Mutating a nanobody against a Sedimentibacter PBECR2 protein

The target is a PBECR2 nuclease fold domain-containing protein from Sedimentibacter.

Target sequence: MSEKFDIDNVVENVYELGLLKLSIIELLGIEAQESKILISKDKITYTKKHCKDYSCYDEFKLHTEAAPEIIESPDYVGIHPKGDSIVFIKEISKNVLVAVRLSNTDKKWVKTIYPITDAKLNNYIRSGRLKKVDK

Starting nanobody, numbered sequentially along the chain: QVQLQESGGGLVQPGGSLRLSCAASGSISSGDLVGWYRQAPGKQREPVAISVDEDVPFYAEPVKGRFTISRDNAQNKVYLQMNSLKPEDTAVYYCWLFSDRTERLSWGQGTQVTVSS

Predicted starting complex, target first:
Amino acid sequence: MSEKFDIDNVVENVYELGLLKLSIIELLGIEAQESKILISKDKITYTKKHCKDYSCYDEFKLHTEAAPEIIESPDYVGIHPKGDSIVFIKEISKNVLVAVRLSNTDKKWVKTIYPITDAKLNNYIRSGRLKKVDK
Amino acid sequence: QVQLQESGGGLVQPGGSLRLSCAASGSISSGDLVGWYRQAPGKQREPVAISVDEDVPFYAEPVKGRFTISRDNAQNKVYLQMNSLKPEDTAVYYCWLFSDRTERLSWGQGTQVTVSS
């Protein structure tokens, strides 16, 4: 199960945020296996570059710590145009994107977490980059 | 590996001010994240302020409007100006730096701030 994810109290080198489920793999049509989705201590610090995309620190913290929920029950999933990462998108208050690096192993690493605008989300949908995940 | 050393802590009365400095042993680049955490006795570390890029600061809610983070990349220094200090600001203050280029996190040794009558 995923560990408690508190970006201000990072005591472990690695946190498990969730699972790349078989249903998502099938929806995306990719060669992958069910995998743990992990974030490193250093990547948690890196994501703090996205404070500027929010109005205050508490908003940034709330949306970033939603990453396990975003992975567990995304609204949309897709493959980055370069083919090197899976994106998970869910509306919390803002739409948040979690990018997860593809690999040939059963472990996938978070690359970045940031909010996207409604306009950018719509552009991704219209271009065919995203698949809606049925509830 | 960048080394960090804080200074400027001390004892101050409520309502007073202090300016903390953090000296880095290596270059601070405009893309680096720099910030401050604090830890009171028996509590977990909590965020105070972050400087994203050289001119975009963010603050934890308890210090918003009273504290100002700044940096001088040419002098390899980070500052925390603390105004309108309250007893609940009493803590050890740690500066930290996350290098954009190396993706490595560095912590300072901490400096004690005590706000008491």

All structures and binding changes here are computed predictions, and none has been checked by measurement.

1. Problem: Binder G31 grazes target K49, V52 rests against target K49 and K52, and F98 covers target D42, T45 and Y46. What is the predicted binding outcome of G31L, V52S and F98H together? Solution: A large reduction. No reliable bound structure emerges. Making two hydrophobic contacts more polar may cost packing, but the three effects cannot be separated.

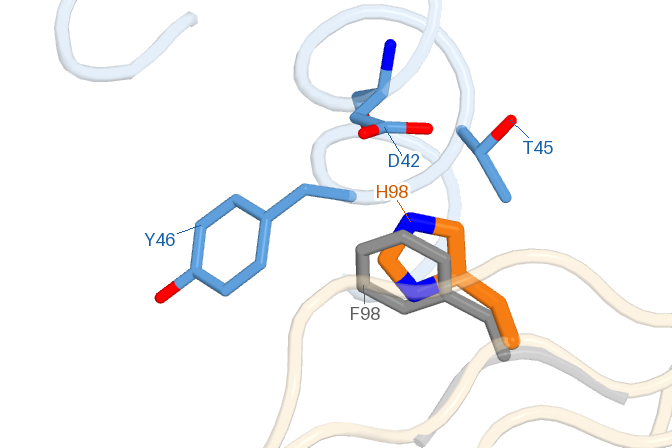
F98H overlaid on the earlier pose, with the old side chain gray, the new one orange and target D42, T45 and Y46 blue. These views use one predicted model apiece and draw its polar contacts as dashes; the text follows the consensus of the predictions, so the two can differ.

2. Problem: Binder L33 touches target K48 and K49, F58 meets target C51 and C56, and F98 covers target D42, T45 and Y46. Say we introduce L33E, F58Y and F98W: gain, loss or no real change? Solution: A large predicted loss, with no dependable pose. Although glutamate complements lysine's charge, it may pack poorly on lysine's hydrocarbon stem. Either larger aromatic could also be responsible.

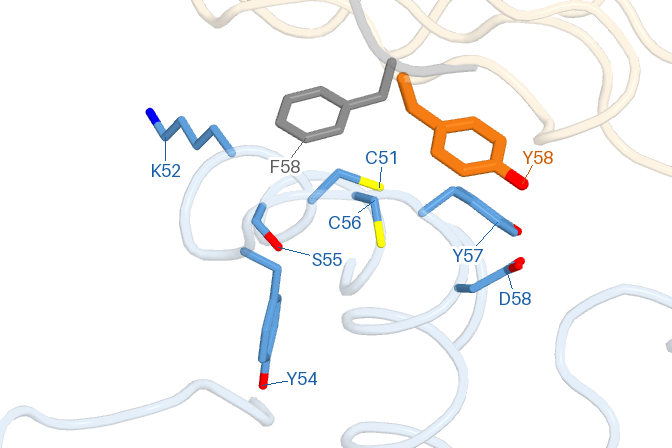
F58Y overlaid on the earlier pose, near target C51, C56 and Y57.

3. Problem: Binder Y59, in CDR2, only brushes target Y57. Is Y59Q predicted to improve on the best design so far? Solution: No, the two are roughly equal, and Y59 stays. Glutamine makes no lasting target contact, which suggests that this peripheral position contributes little.

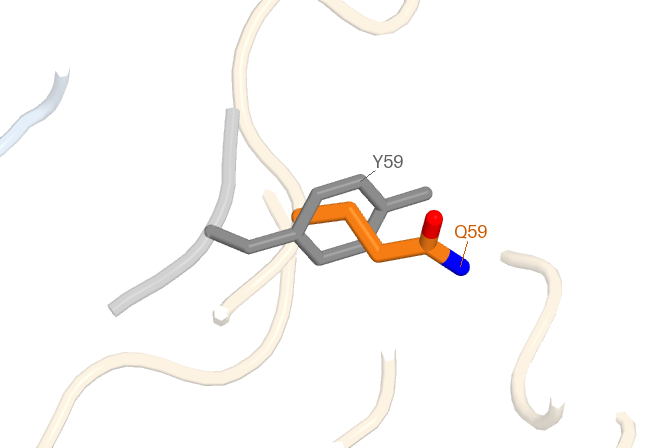
Y59Q, with no target residue close enough to draw.

4. Problem: Binder I50 lies against target K48 and Y57, F58 against target C51 and C56, and F98 against target D42, T45 and Y46. Are I50V, F58L and F98P together likely to strengthen binding? Solution: No, they are predicted to weaken it greatly, leaving the pose uncertain. All three side chains shrink, possibly opening gaps, and proline may also distort CDR3.

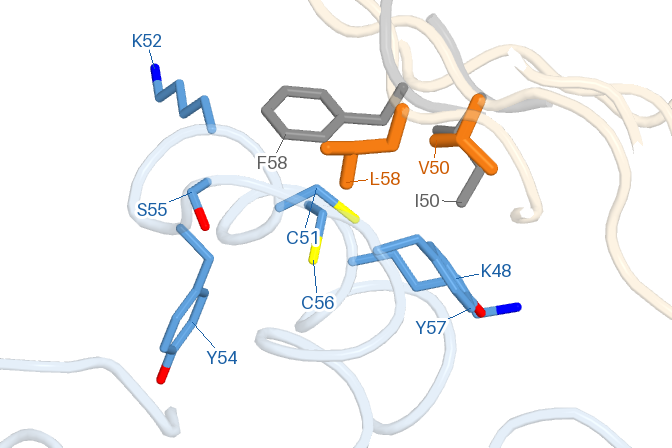
F58L and I50V overlaid on the earlier pose, near target K48, C51, C56 and Y57.

5. Problem: Binder V56, in CDR2, just reaches target K52. If a variant differs from the best design so far only by V56S, how does its affinity compare? Solution: Predicted affinity is much lower, so the starting design stays. The variant cannot be placed reliably, and so faint an original contact does not explain the drop.

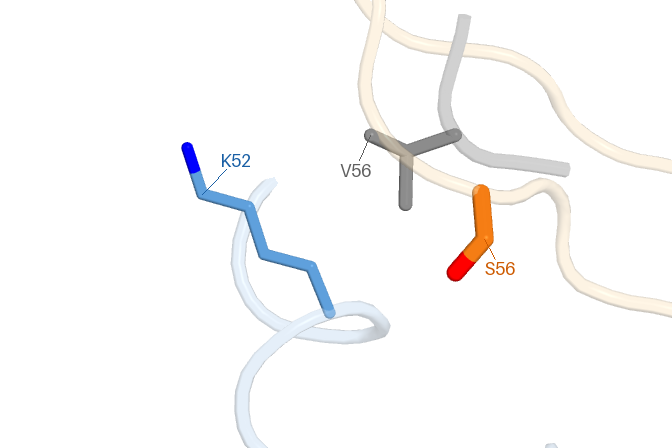
V56S overlaid on the earlier pose, near target K52.

6. Problem: Binder F58, in CDR2, sits against target C51 and C56. After F58M, how well does the nanobody bind? Solution: Better than before, by prediction, and F58M is carried forward. Methionine keeps both cysteine contacts and adds target Y57. Its flexible, nonpolar chain may follow this surface more closely than a rigid ring does.

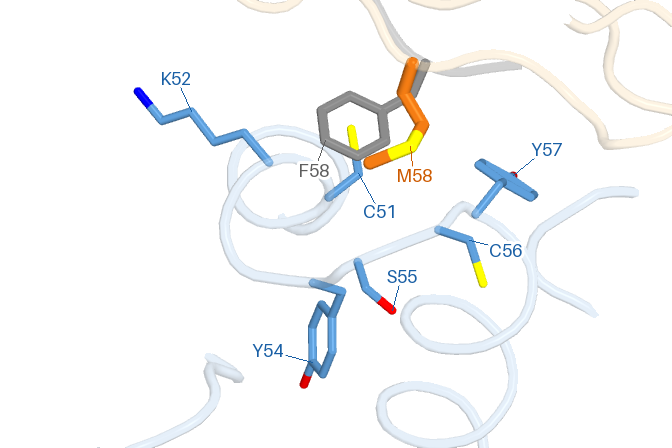
F58M beside target C51, C56 and Y57.

7. Problem: Binder F98, in CDR3, lies across the helical target residues D42, T45 and Y46. What is the binding outcome of F98E alone? Solution: A large predicted reduction, without a trustworthy pose. Glutamate probably gives up the ring's packing while bringing a negative charge close to target D42.

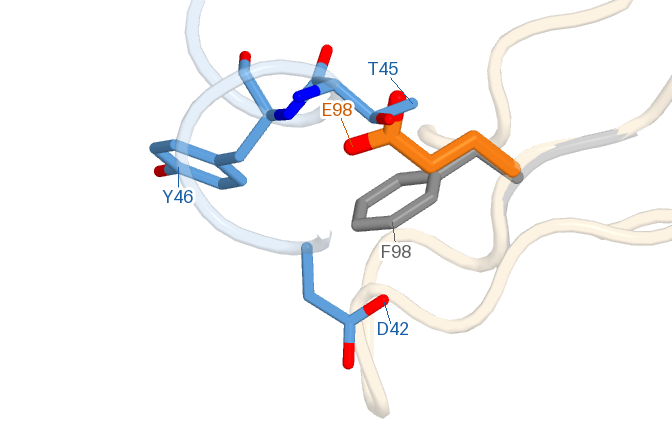
F98E overlaid on the earlier pose, near target D42, T45 and Y46.

8. Problem: In the best design so far, binder V56 has no stable target contact. Say we introduce V56S here: gain, loss or no real change? Solution: A predicted gain, and V56S joins F58M. Serine now rests against target K52. Only binder position 58 distinguishes this from trial 5, so methionine may seat CDR2 in a way that suits a small polar residue. A mutation's effect can depend on its neighbors.

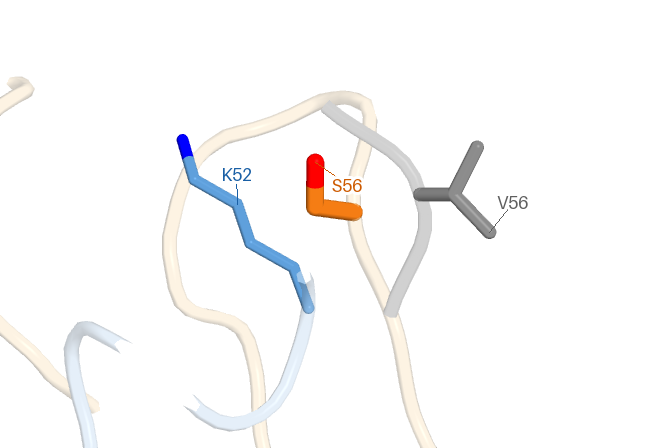
V56S beside target K52.

9. Problem: Binder L33 contacts target K48 and K49, V52 contacts target K49 and K52, and D100 forms a salt bridge with target K49. Is combining L33I, V52P and D100E predicted to be an improvement? Solution: Yes, and all three are kept. I33 retains both lysine contacts, P52 adds target C51, and binder L105 gains target T45. E100 loses the salt bridge and only skims K49. Better packing may outweigh that loss, though no single mutation can take the credit.

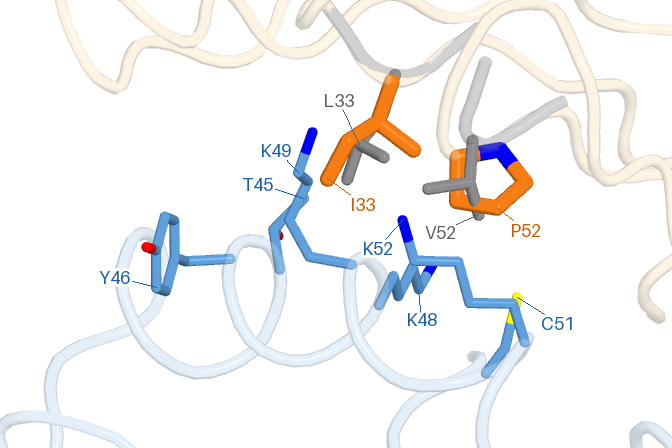
V52P and L33I beside target K48, K49, C51 and K52.

10. Problem: Binder M58 touches target C51, C56 and Y57. Is M58F likely to strengthen binding? Solution: No, it is expected to weaken it sharply. Phenylalanine keeps those contacts and adds target K52, but binder P52 loses its own contact with that lysine. The ring may disturb the neighboring fit, so touching more residues need not help.

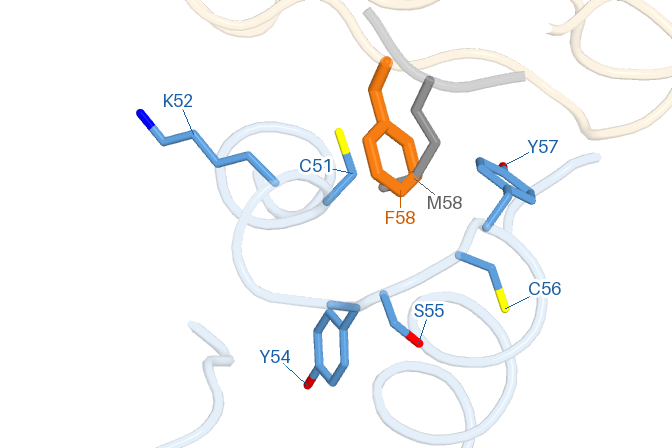
M58F beside target C51, K52, C56 and Y57.

11. Problem: Binder I33 meets target K48 and K49, F98 meets target D42, T45 and Y46, and E103 forms a salt bridge with target K43. Imagine a version with I33Y, F98N and E103K: how does its affinity compare? Solution: Computed affinity is far lower, and no pose is convincing. Crowding at 33, lost ring packing at 98 and charge repulsion at 103 are all plausible causes.

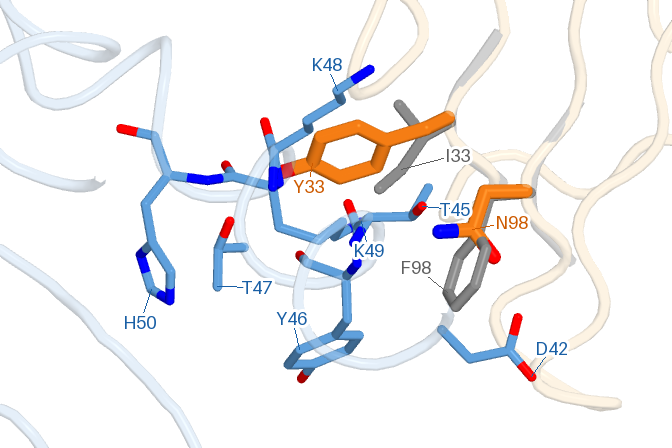
I33Y and F98N overlaid on the earlier pose, near target D42, T45, Y46, K48 and K49.

12. Problem: Binder P52, in CDR2, nestles against target K49, C51 and K52. After P52I, how well does the nanobody bind? Solution: Much less well, by prediction. Isoleucine touches the same residues, so the contacts do not explain the result. Proline's compact ring may hold the loop in a favorable shape.

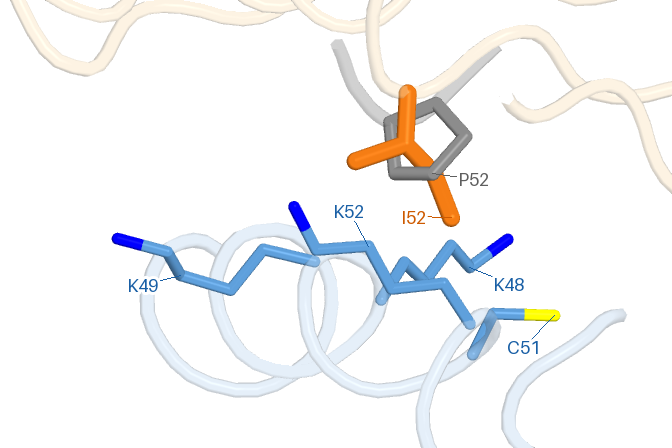
P52I beside target K49, C51 and K52.

13. Problem: Binder G31, in CDR1, makes no persistent target contact. What is the binding outcome of G31F? Solution: A predicted reduction. Phenylalanine finds no steady partner either, so contacts offer no explanation. The loop may rely on backbone angles that glycine adopts more easily.

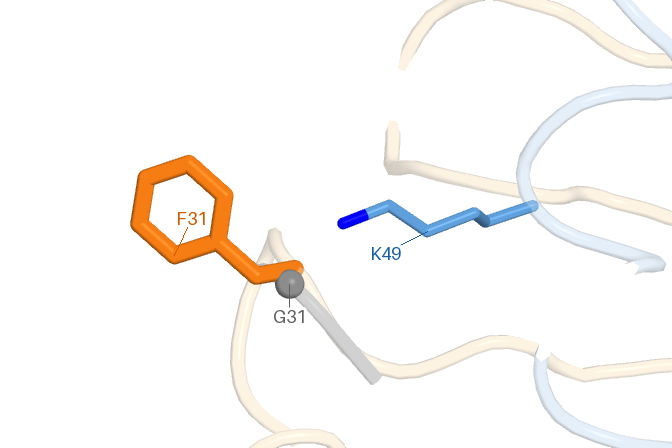
G31F near target K49.

14. Problem: Binder G31 has no regular target partner, I33 touches target K48 and K49, and I50 touches target K48 and C51. Say we introduce G31S, I33L and I50P: gain, loss or no real change? Solution: A large predicted loss, with the bound arrangement unresolved. Proline could disrupt the strand leading into CDR2, but this trial does not isolate it.

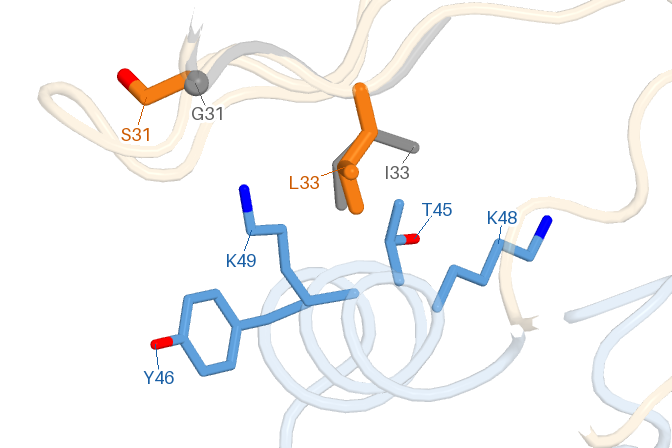
I33L and G31S overlaid on the earlier pose, near target K48 and K49.

15. Problem: Binder I33, in CDR1, leans on target K48 and K49. Is I33K predicted to improve on the best design so far? Solution: No, it is a large step backward, and no credible pose results. A positive charge beside two target lysines probably replaces hydrophobic packing with repulsion.

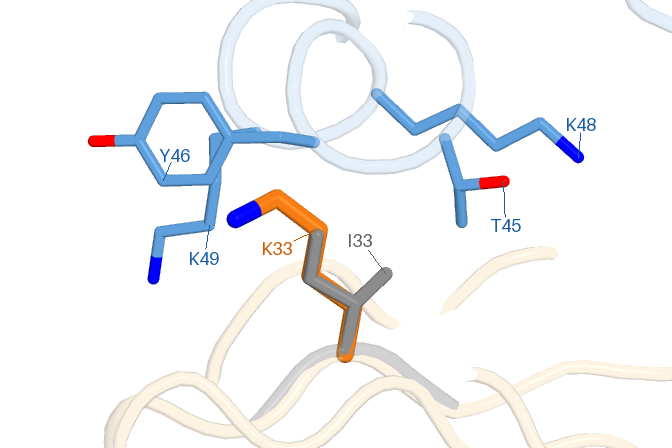
I33K overlaid on the earlier pose, near target K48 and K49.

16. Problem: Binder D53 forms a salt bridge with target K52, S56 touches the same lysine, and F98 covers target D42, T45 and Y46. Are D53A, S56A and F98V together likely to strengthen binding? Solution: No, predicted binding is far weaker. Neither alanine holds a target contact, V98 keeps T45 and Y46 but loses D42, and binder P52 loses target K49. Binder D55 takes over the salt bridge and packing with K52, apparently without making up for the combined losses.

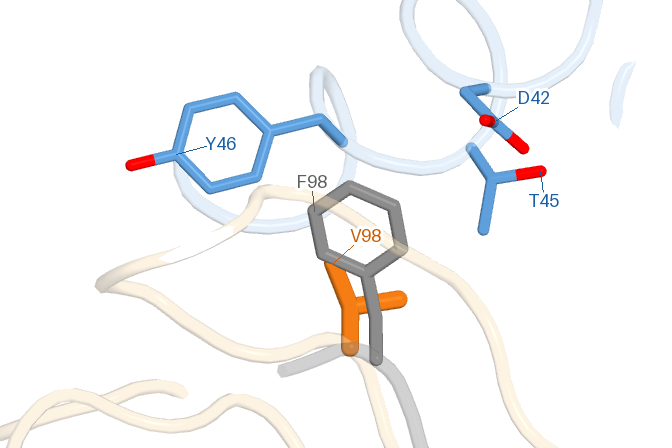
F98V beside target D42, T45 and Y46.

17. Problem: Binder I33 sits against target K48 and K49. If a variant differs only by I33W, how does its affinity compare? Solution: Modelled affinity is much lower, with no well-defined pose. Tryptophan is hydrophobic but probably too bulky to fit against this target helix.

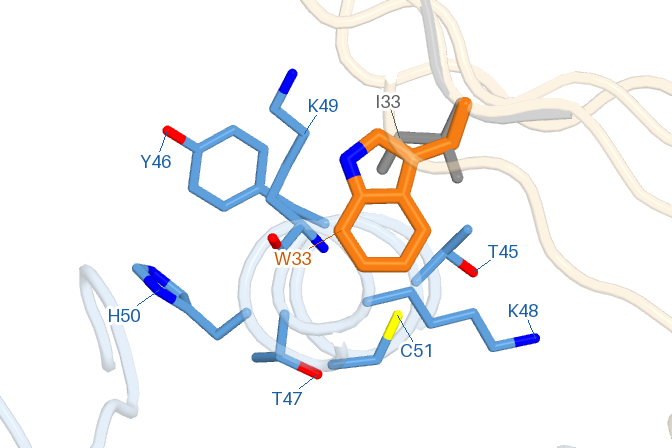
I33W overlaid on the earlier pose, near target Y46, K48 and K49.

The best design overall comes from trial 9 and carries L33I, V52P, V56S, F58M and D100E. It is predicted to bind far better than the starting nanobody, and its interface is modelled with confidence.

Final sequence: QVQLQESGGGLVQPGGSLRLSCAASGSISSGDIVGWYRQAPGKQREPVAISPDEDSPMYAEPVKGRFTISRDNAQNKVYLQMNSLKPEDTAVYYCWLFSERTERLSWGQGTQVTVSS

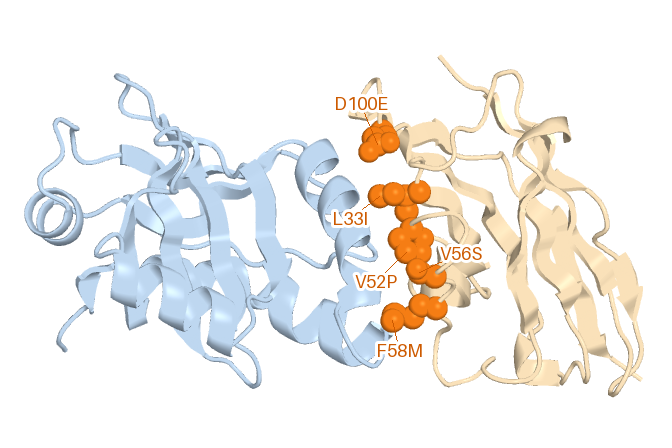
The whole final complex, with the target pale blue, the binder pale orange and side chains that differ from the start as orange spheres.

Against this target, the predictions favor closely fitted nonpolar side chains along a lysine-rich helical surface. They prefer a medium aliphatic residue, isoleucine, at binder position 33 against target K48 and K49, compact proline at 52 against target K49, C51 and K52, and flexible methionine at 58 against target C51, C56 and Y57. At binder position 98 they favor phenylalanine over target D42, T45 and Y46. Every variant replacing it fares far worse, although only glutamate is tested alone.

Binder I50 and W96 add packing on target K48, while binder D53 and E103 form salt bridges with target K52 and K43, respectively. In the binder's framework, Y37 hydrogen-bonds to target D8 and K48, and P47 touches target D8 and Y57. None of these supporting residues is tested individually. Serine is favored at binder position 56, but only with M58 present.

The predictions argue against positive charge or great bulk at binder position 33, negative charge at 98, isoleucine in place of P52, and phenylalanine at 31 or 58.